# Mutants of a minibinder against the phosphocarrier protein HPr

The target is the phosphocarrier protein HPr from the Terrabacteria group.

Target sequence: MSLEGKGESDQVKQFPYTVKDPLGLHARPAGLLVQTARGLDSTVAIIKGGTAVEATRIIALMTLGVRQGDQITVTVQGGDEERSIAVLERFFRENL

Starting binder sequence: MPDKASYSKKEKEELIREALNVLRKMKKTAIEGPGDPKEILERRLAEAKMIHELLDMFFDENPQYKKEKRKAFAIVDDVIRRVEEALAKN

This is the structural model for those sequences.
Amino acid sequence: MSLEGKGESDQVKQFPYTVKDPLGLHARPAGLLVQTARGLDSTVAIIKGGTAVEATRIIALMTLGVRQGDQITVTVQGGDEERSIAVLERFFRENL
Amino acid sequence: MPDKASYSKKEKEELIREALNVLRKMKKTAIEGPGDPKEILERRLAEAKMIHELLDMFFDENPQYKKEKRKAFAIVDDVIRRVEEALAKN
């Protein structure tokens, strides 16, 4: 089955997200993201413009320069990847 | 907040070290020369202010790091001041 199937994620281990928060990935949502990622059994990274940062590194996350309207890619490796993606998709929808 | 995320003492010390390294780099590049483009200065200001916000939150939750707080804020406040002065000239 194609990973680009209708109504499904195109990639099992990652998903794209377009940031809606007017302040972007500032300190409060960055801290919440780190907390969320530390609670997962997967390794989580945030990619912007070819630069990848592990989601548990709050300084590096904030210096990515993610702004409102930017598209990022959230990657998930190891552990229960399906559960971790579901948690992260909800996190971004609710906080960013 | 990093400490509300159950950061260990070692992890807190690593965060402080990483923050200081970033701040020292910011200080070196805050003003690379007269006439830096406005867009560059605005990005540097935004980055410095975001780091300032993180440090403010972190040290409020971790008052045991008074010396580190003073060092970090001395650098980030200086960076913000320099970049704001440069923007006022543009």

All structures and binding effects described here come from computation, and none has been measured.

## 1. K71E

Does K71E reduce the binder's affinity for the target?

Prediction: Yes, computed affinity falls, and the starting design stays. The binder's Lys71, in helix 3, has no lasting contact with the target, yet the glutamate mutant cannot be placed on HPr with confidence. The contacts do not explain why this charge reversal matters.

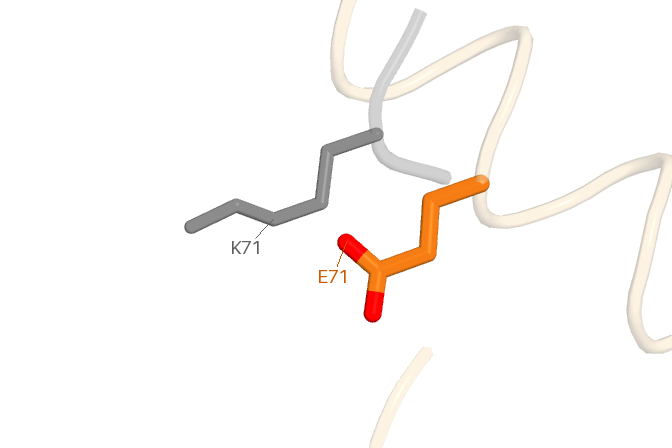
K71E, with the old side chain in gray and the new in orange; target residues, blue in these close-ups, are too distant to appear here. The close-ups each come from a single predicted structure, whose polar contacts are dashed; a bond that most other predictions lack is treated as absent in the text.

## 2. E11V

Does E11V do anything to binding at all?

Prediction: Yes, it is expected to weaken it, so the starting design remains. The binder's Glu11, in helix 1, forms a salt bridge with the target's Arg38. Valine is short and uncharged and cannot replace that bridge, which may be why the mutant has no reliable bound position.

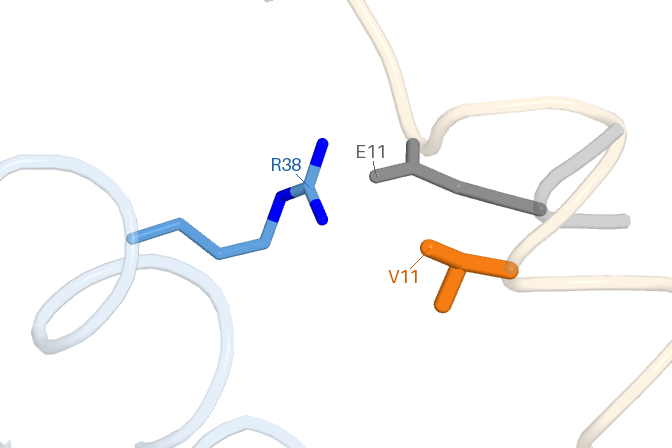
E11V laid onto the earlier design's pose, beside the target's Arg38.

## 3. A5Q + L15M

What is the effect of A5Q + L15M on binding to the target?

Prediction: Negative, and neither mutation is kept. In the binder's opening loop, Ala5 hydrogen-bonds through its backbone to the target's Arg38, while Leu15 in helix 1 rests against the target's Ile58. The mutant's placement is uncertain. A bulkier loop residue or a more flexible methionine could disturb these contacts, but their effects cannot be separated.

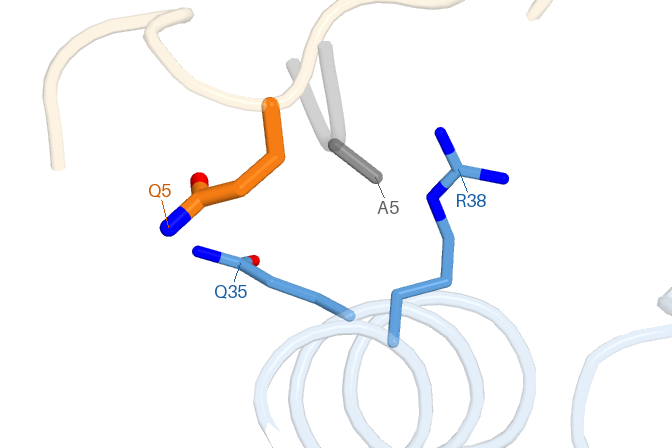
A5Q laid onto the earlier design's pose, with the target's Gln35 and Arg38.

## 4. A19R + E47R

Does A19R + E47R make this a better binder?

Prediction: No, it is modelled as a worse one, and the starting design stands. The binder's Ala19, in helix 1, lies against the target's Ile59, and its Glu47, in helix 2, grazes the target's Thr63. No dependable complex emerges for the mutant. Long, charged arginines may suit this largely nonpolar patch poorly, though either mutation could be responsible.

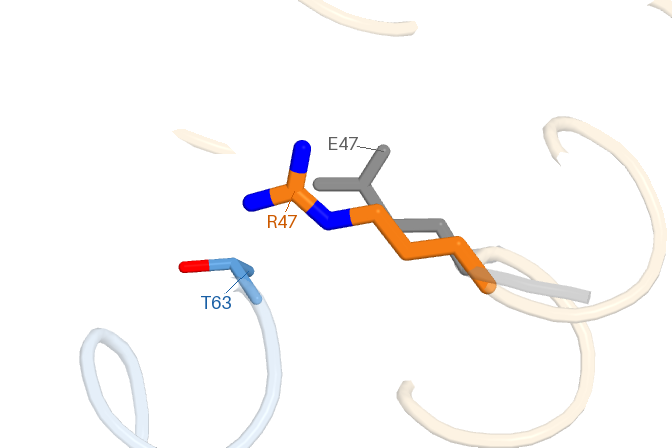
E47R laid onto the earlier design's pose, near the target's Thr63.

## 5. M50S

Would M50S likely compromise the binder's hold on the target?

Prediction: Unlikely; the modelled hold tightens greatly, and this becomes the best design so far. The binder's Met50, in helix 2, leans on the target's Met62, whereas Ser50 hydrogen-bonds to the backbone of the target's Ala27. A small polar side chain plausibly fits better beside this stretch of backbone. The gain comes even though the binder's Tyr7 loses contact with the target's Val34.

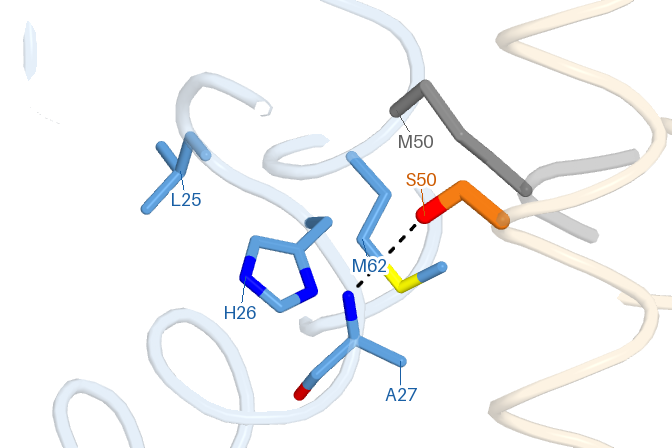
M50S, with the target's Leu25, His26, Ala27 and Met62.

## 6. L15F

Would the L15F mutant hurt the binder's grip on the target?

Prediction: Yes, computed binding is far weaker than for the M50S design, which stays. The binder's Leu15, in helix 1, meets the target's Ile58, and with phenylalanine there the binder has no trustworthy placement. Both side chains are hydrophobic, so the size and rigidity of the ring are the likelier problem.

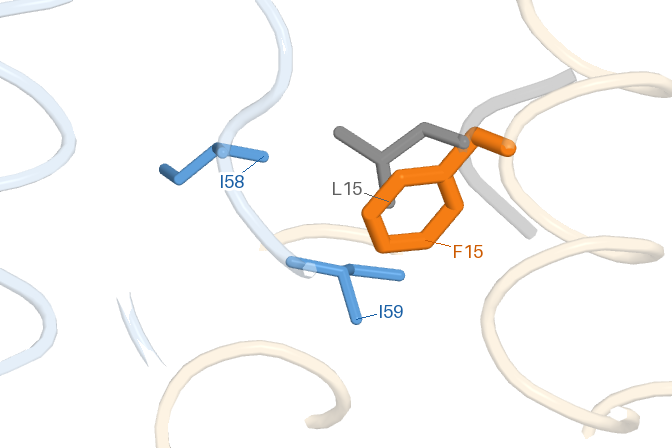
L15F, beside the target's Ile58 and Ile59.

## 7. E47S + E53L

Does E47S + E53L reduce the binder's affinity for the target?

Prediction: Yes, predicted affinity drops sharply, and the pair is discarded. In the binder's helix 2, Glu47 brushes the target's Thr63 and Glu53 sits against the target's Ala27. How the mutant would bind is unclear. Removing negative charge may be costly opposite a surface bearing several arginines, but neither mutation is tested alone here.

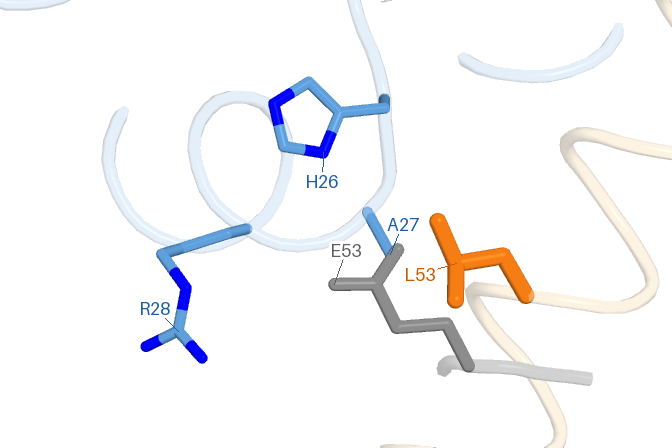
E53L, with the target's His26, Ala27 and Arg28.

## 8. E11S

Does E11S do anything to binding at all?

Prediction: Yes, it is expected to weaken it severely, and Glu11 is retained. This helix 1 glutamate pairs with the target's Arg38, and the serine mutant finds no convincing bound arrangement. Taken with E11V, this suggests that polarity alone is insufficient and that the position needs reach, negative charge or both.

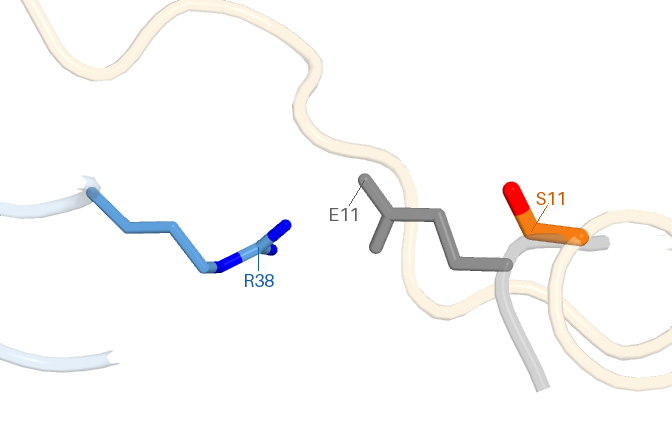
E11S laid onto the earlier design's pose, beside the target's Arg38.

## 9. Y7K + E39Y

What is the effect of Y7K + E39Y on binding?

Prediction: Negative, and strongly so; the M50S design stays. The binder's loop residue Tyr7 lies against the target's Arg38, while its Glu39, in helix 2, makes no regular target contact. The mutant cannot be positioned reliably. Lysine would replace an aromatic surface with a positive charge next to that arginine, a plausible penalty, although E39Y may also contribute.

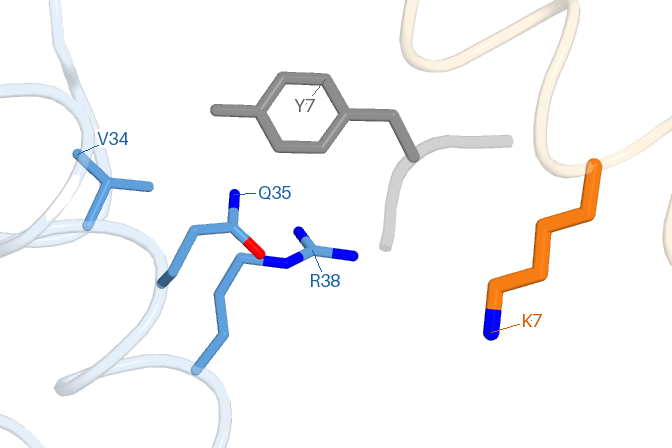
Y7K laid onto the earlier design's pose, with the target's Val34, Gln35 and Arg38.

## 10. R43D

Does R43D make this a better binder?

Prediction: No, it is modelled as a far worse one and is not kept. The binder's Arg43, in helix 2, rests against the target's Arg67 despite their like charges. Asp43 replaces that contact with a salt bridge, which looks favorable, so the contacts do not readily explain the result. Complementary charges alone do not guarantee an improvement.

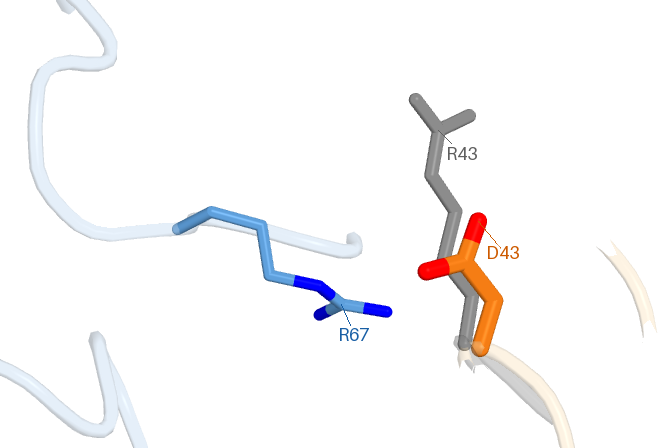
R43D, beside the target's Arg67.

## 11. V22Q

Would V22Q likely compromise the binder's hold on the target?

Prediction: Yes, the computed hold is much looser, so Val22 stays. This helix 1 valine nestles against the target's Ile59 and Thr63, and the glutamine mutant has no well-defined bound position. A longer, polar side chain probably fits badly where a compact hydrophobic one sits, since burying an amide without hydrogen-bond partners is costly.

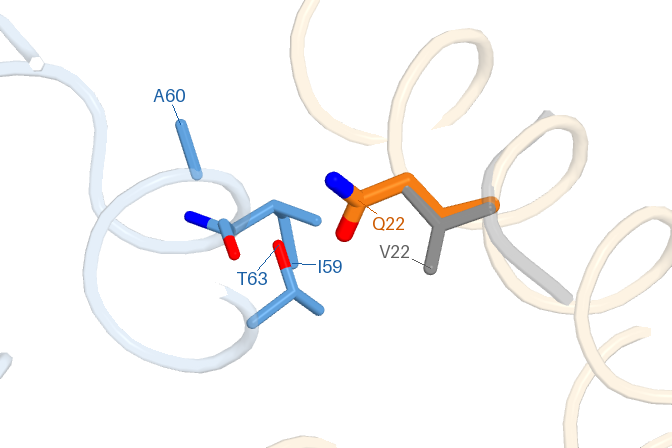
V22Q laid onto the earlier design's pose, with the target's Ile59, Ala60 and Thr63.

## 12. E18W

Would the E18W mutant hurt the binder's grip on the target?

Prediction: Yes, it is expected to weaken binding greatly, and it is dropped. The binder's Glu18, in helix 1, forms a salt bridge with the target's Arg57 and lies along the target's Ile59. With tryptophan, the complex is uncertain. The lost charge, the added bulk or both may account for this.

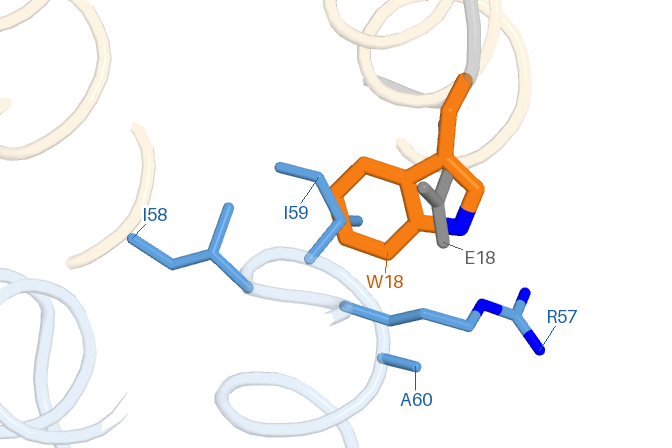
E18W laid onto the earlier design's pose, with the target's Arg57, Ile58, Ile59 and Ala60.

## 13. K4F

Does K4F reduce the binder's affinity for the target?

Prediction: No, computed affinity rises, and K4F joins M50S in the best design so far. Lys4, in the binder's opening loop, has no consistent target contact. Phe4 lightly touches the target's Ile58, and the binder's Pro2 gains contact with the target's Gly31. Since the ring's own contact is slight, the benefit may come partly from how the whole loop settles.

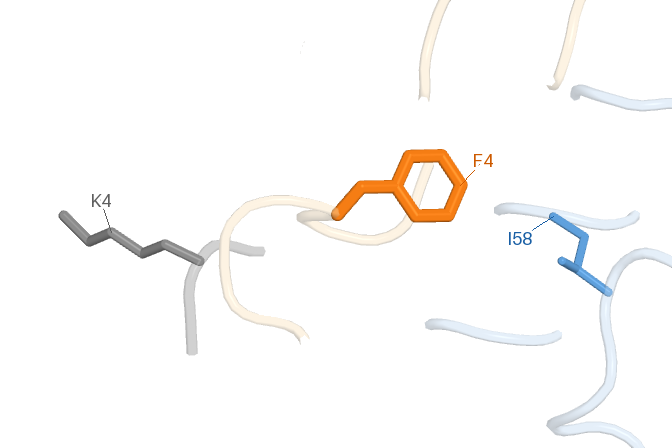
K4F, with the old binder laid onto the new pose, beside the target's Ile58.

## 14. I51V

Does I51V do anything to binding at all?

Prediction: Yes, it weakens modelled binding and is not carried forward. The binder's Ile51, in helix 2, presses against the target's Met62, which the shorter valine only just reaches. The binder's Pro2 gains contact with the target's Ile58, but this apparently does not make up for the looser hydrophobic fit.

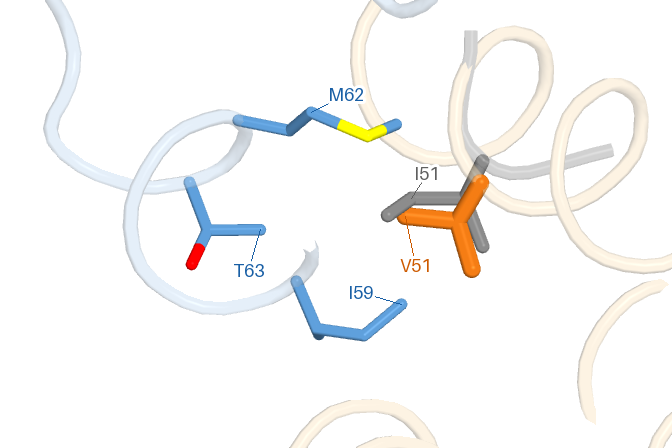
I51V, with the target's Ile59, Met62 and Thr63.

## 15. P2S + E47T

What is the effect of P2S + E47T on binding?

Prediction: Neutral, so the K4F + M50S design stays. In the binder's loop, Ser2 gives up proline's contacts with the target's Gly31 and Val34. In helix 2, Glu47 rests on the target's Thr63, whereas Thr47 only skims the target's Met62, Thr63 and Gly65.

The binder's Ser50 also loses its hydrogen bond to the target's Ala27. Meanwhile, the binder's Arg43 gains a salt bridge with the target's Asp70 and a hydrogen bond to its Gly65 backbone, while nearing its like-charged Lys48. These gains and losses may roughly cancel.

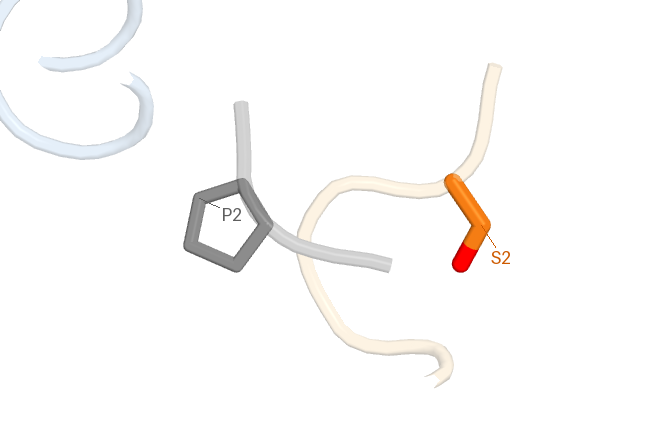
P2S, with the old binder laid onto the new pose and no target residue near enough to draw.

## 16. E11H

Does E11H make this a better binder?

Prediction: No, it is computed to be a worse one, and Glu11 stays in helix 1. The binder's His11 touches and hydrogen-bonds to the target's Arg38, but the salt bridge is gone. The binder's Phe4 settles onto the target's Ile58, while its Ile51 loses its close contact with the target's Met62. Valine, serine and histidine all fall short here, which points to glutamate's negative charge.

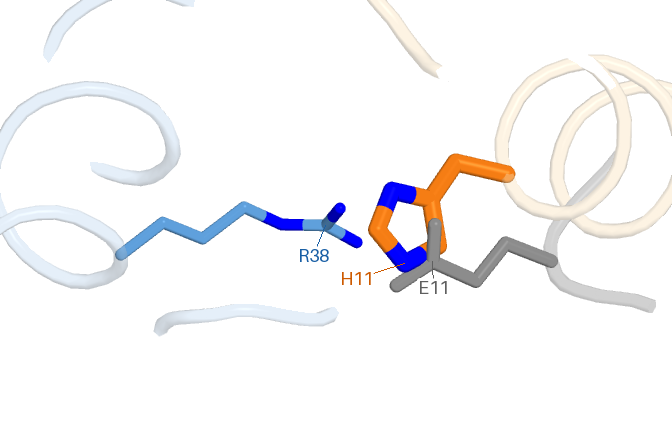
E11H, beside the target's Arg38.

## 17. A19I + I51F

Would A19I + I51F likely compromise the binder's hold on the target?

Prediction: Unlikely; the modelled hold becomes much tighter, and both mutations enter the best design so far. In the binder's helix 2, Ile51 meets the target's Met62, whereas Phe51 spreads across the target's Ile59, Met62 and Thr63. In helix 1, Ile19 only grazes that Ile59, which Ala19 contacts more fully.

Elsewhere, the binder's Val22 loses contact with the target's Ile59, and its Leu54 with the target's Ile58 and Ile59. In the binder's loop, Pro2 gains the target's Leu32, Phe4 rests firmly on the target's Ile58, and the Asp3 backbone hydrogen-bonds to the target's Gln35. Broader coverage by Phe51 is a plausible explanation, but the credit belongs to the pair.

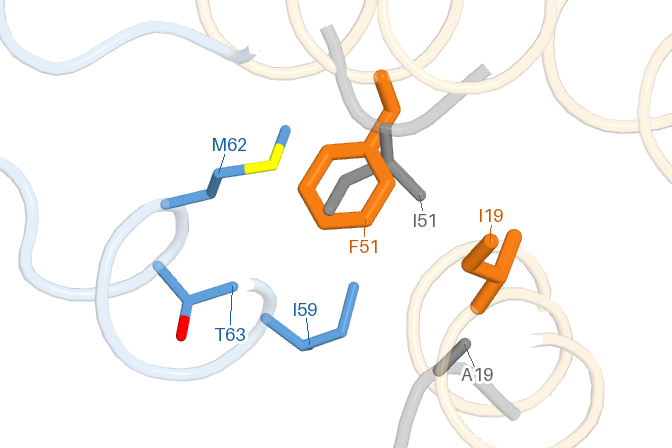
A19I + I51F, with the target's Ile59, Met62 and Thr63.

## 18. M1H

Would the M1H mutant hurt the binder's grip on the target?

Prediction: No, binding is expected to hold about steady, and the best design so far is unchanged. At the binder's tip, Met1 brushes the target's Arg28, Leu32 and Gln35. His1 keeps faint contact with the same Leu32 and Gln35. Neither side chain appears to contribute much.

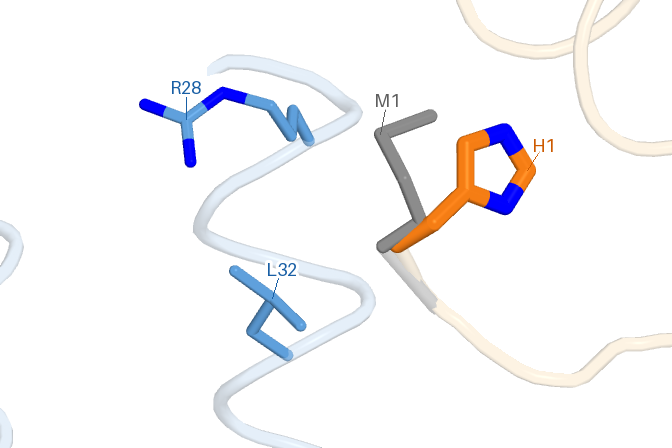
M1H, with the target's Arg28 and Leu32.

## 19. E53L

Does E53L reduce the binder's affinity for the target?

Prediction: Yes, computed affinity decreases, so Glu53 is retained. This helix 2 glutamate hydrogen-bonds to the target's His26 and to the backbone of the target's Ala27 and Arg28. Leucine still lies against Ala27 but cannot make those bonds, which probably explains the decline. The binder's Pro2 also loses contact with the target's Leu32.

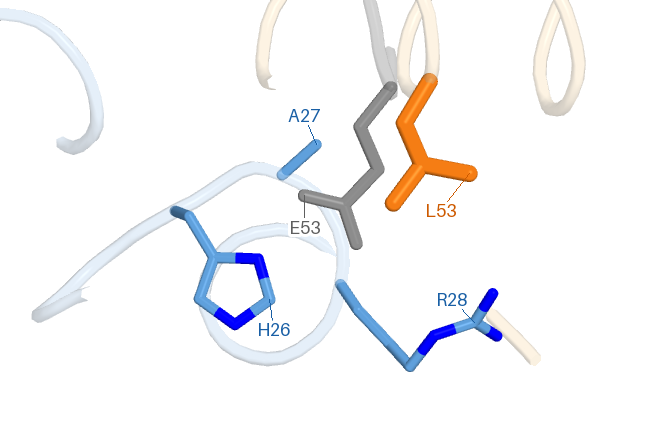
E53L, beside the target's His26, Ala27 and Arg28.

## The best design overall

The best design carries K4F + A19I + M50S + I51F. It is predicted to bind far better than the starting design, and its interface is modelled with confidence.

Final binder sequence: MPDFASYSKKEKEELIREILNVLRKMKKTAIEGPGDPKEILERRLAEAKSFHELLDMFFDENPQYKKEKRKAFAIVDDVIRRVEEALAKN

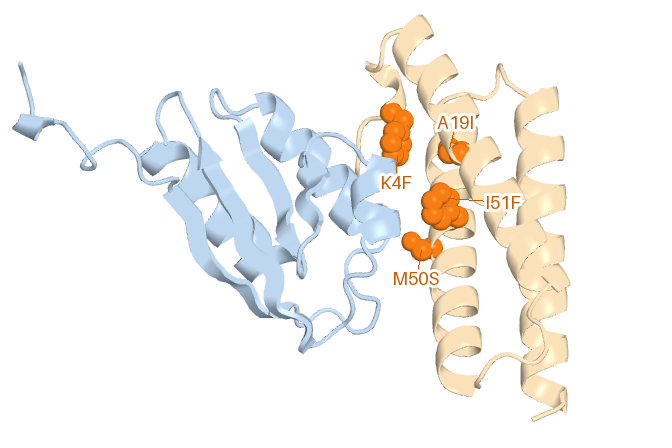
The whole final complex, with the target in pale blue, the binder in pale orange and the side chains that differ from the start as orange spheres.

## What this target wants from a binder

The predictions favor hydrophobic cover over the target's Ile58, Ile59, Met62 and Thr63. The binder supplies it with aromatic rings at Phe4 and Phe51, the latter tested only alongside Ile19, and with aliphatic side chains at Leu15, Val22 and Leu54.

Around the target's His26, Ala27 and Arg28, they favor hydrogen-bond partners: a small serine at binder position 50 and a glutamate at 53. The target's Arg38 is best matched by a negative charge at binder position 11, with the binder's Tyr7 alongside. The binder's Glu18 and Arg43 each outperform the replacement tried, while its positions 1 and 2 seem more tolerant.

The predictions argue against removing the binder's charge at position 11, putting bulky rings at 15 or 18, placing a long polar side chain at 22, shrinking 51 or making 53 nonpolar. They also caution against reversing the charge at 43 simply to gain a salt bridge.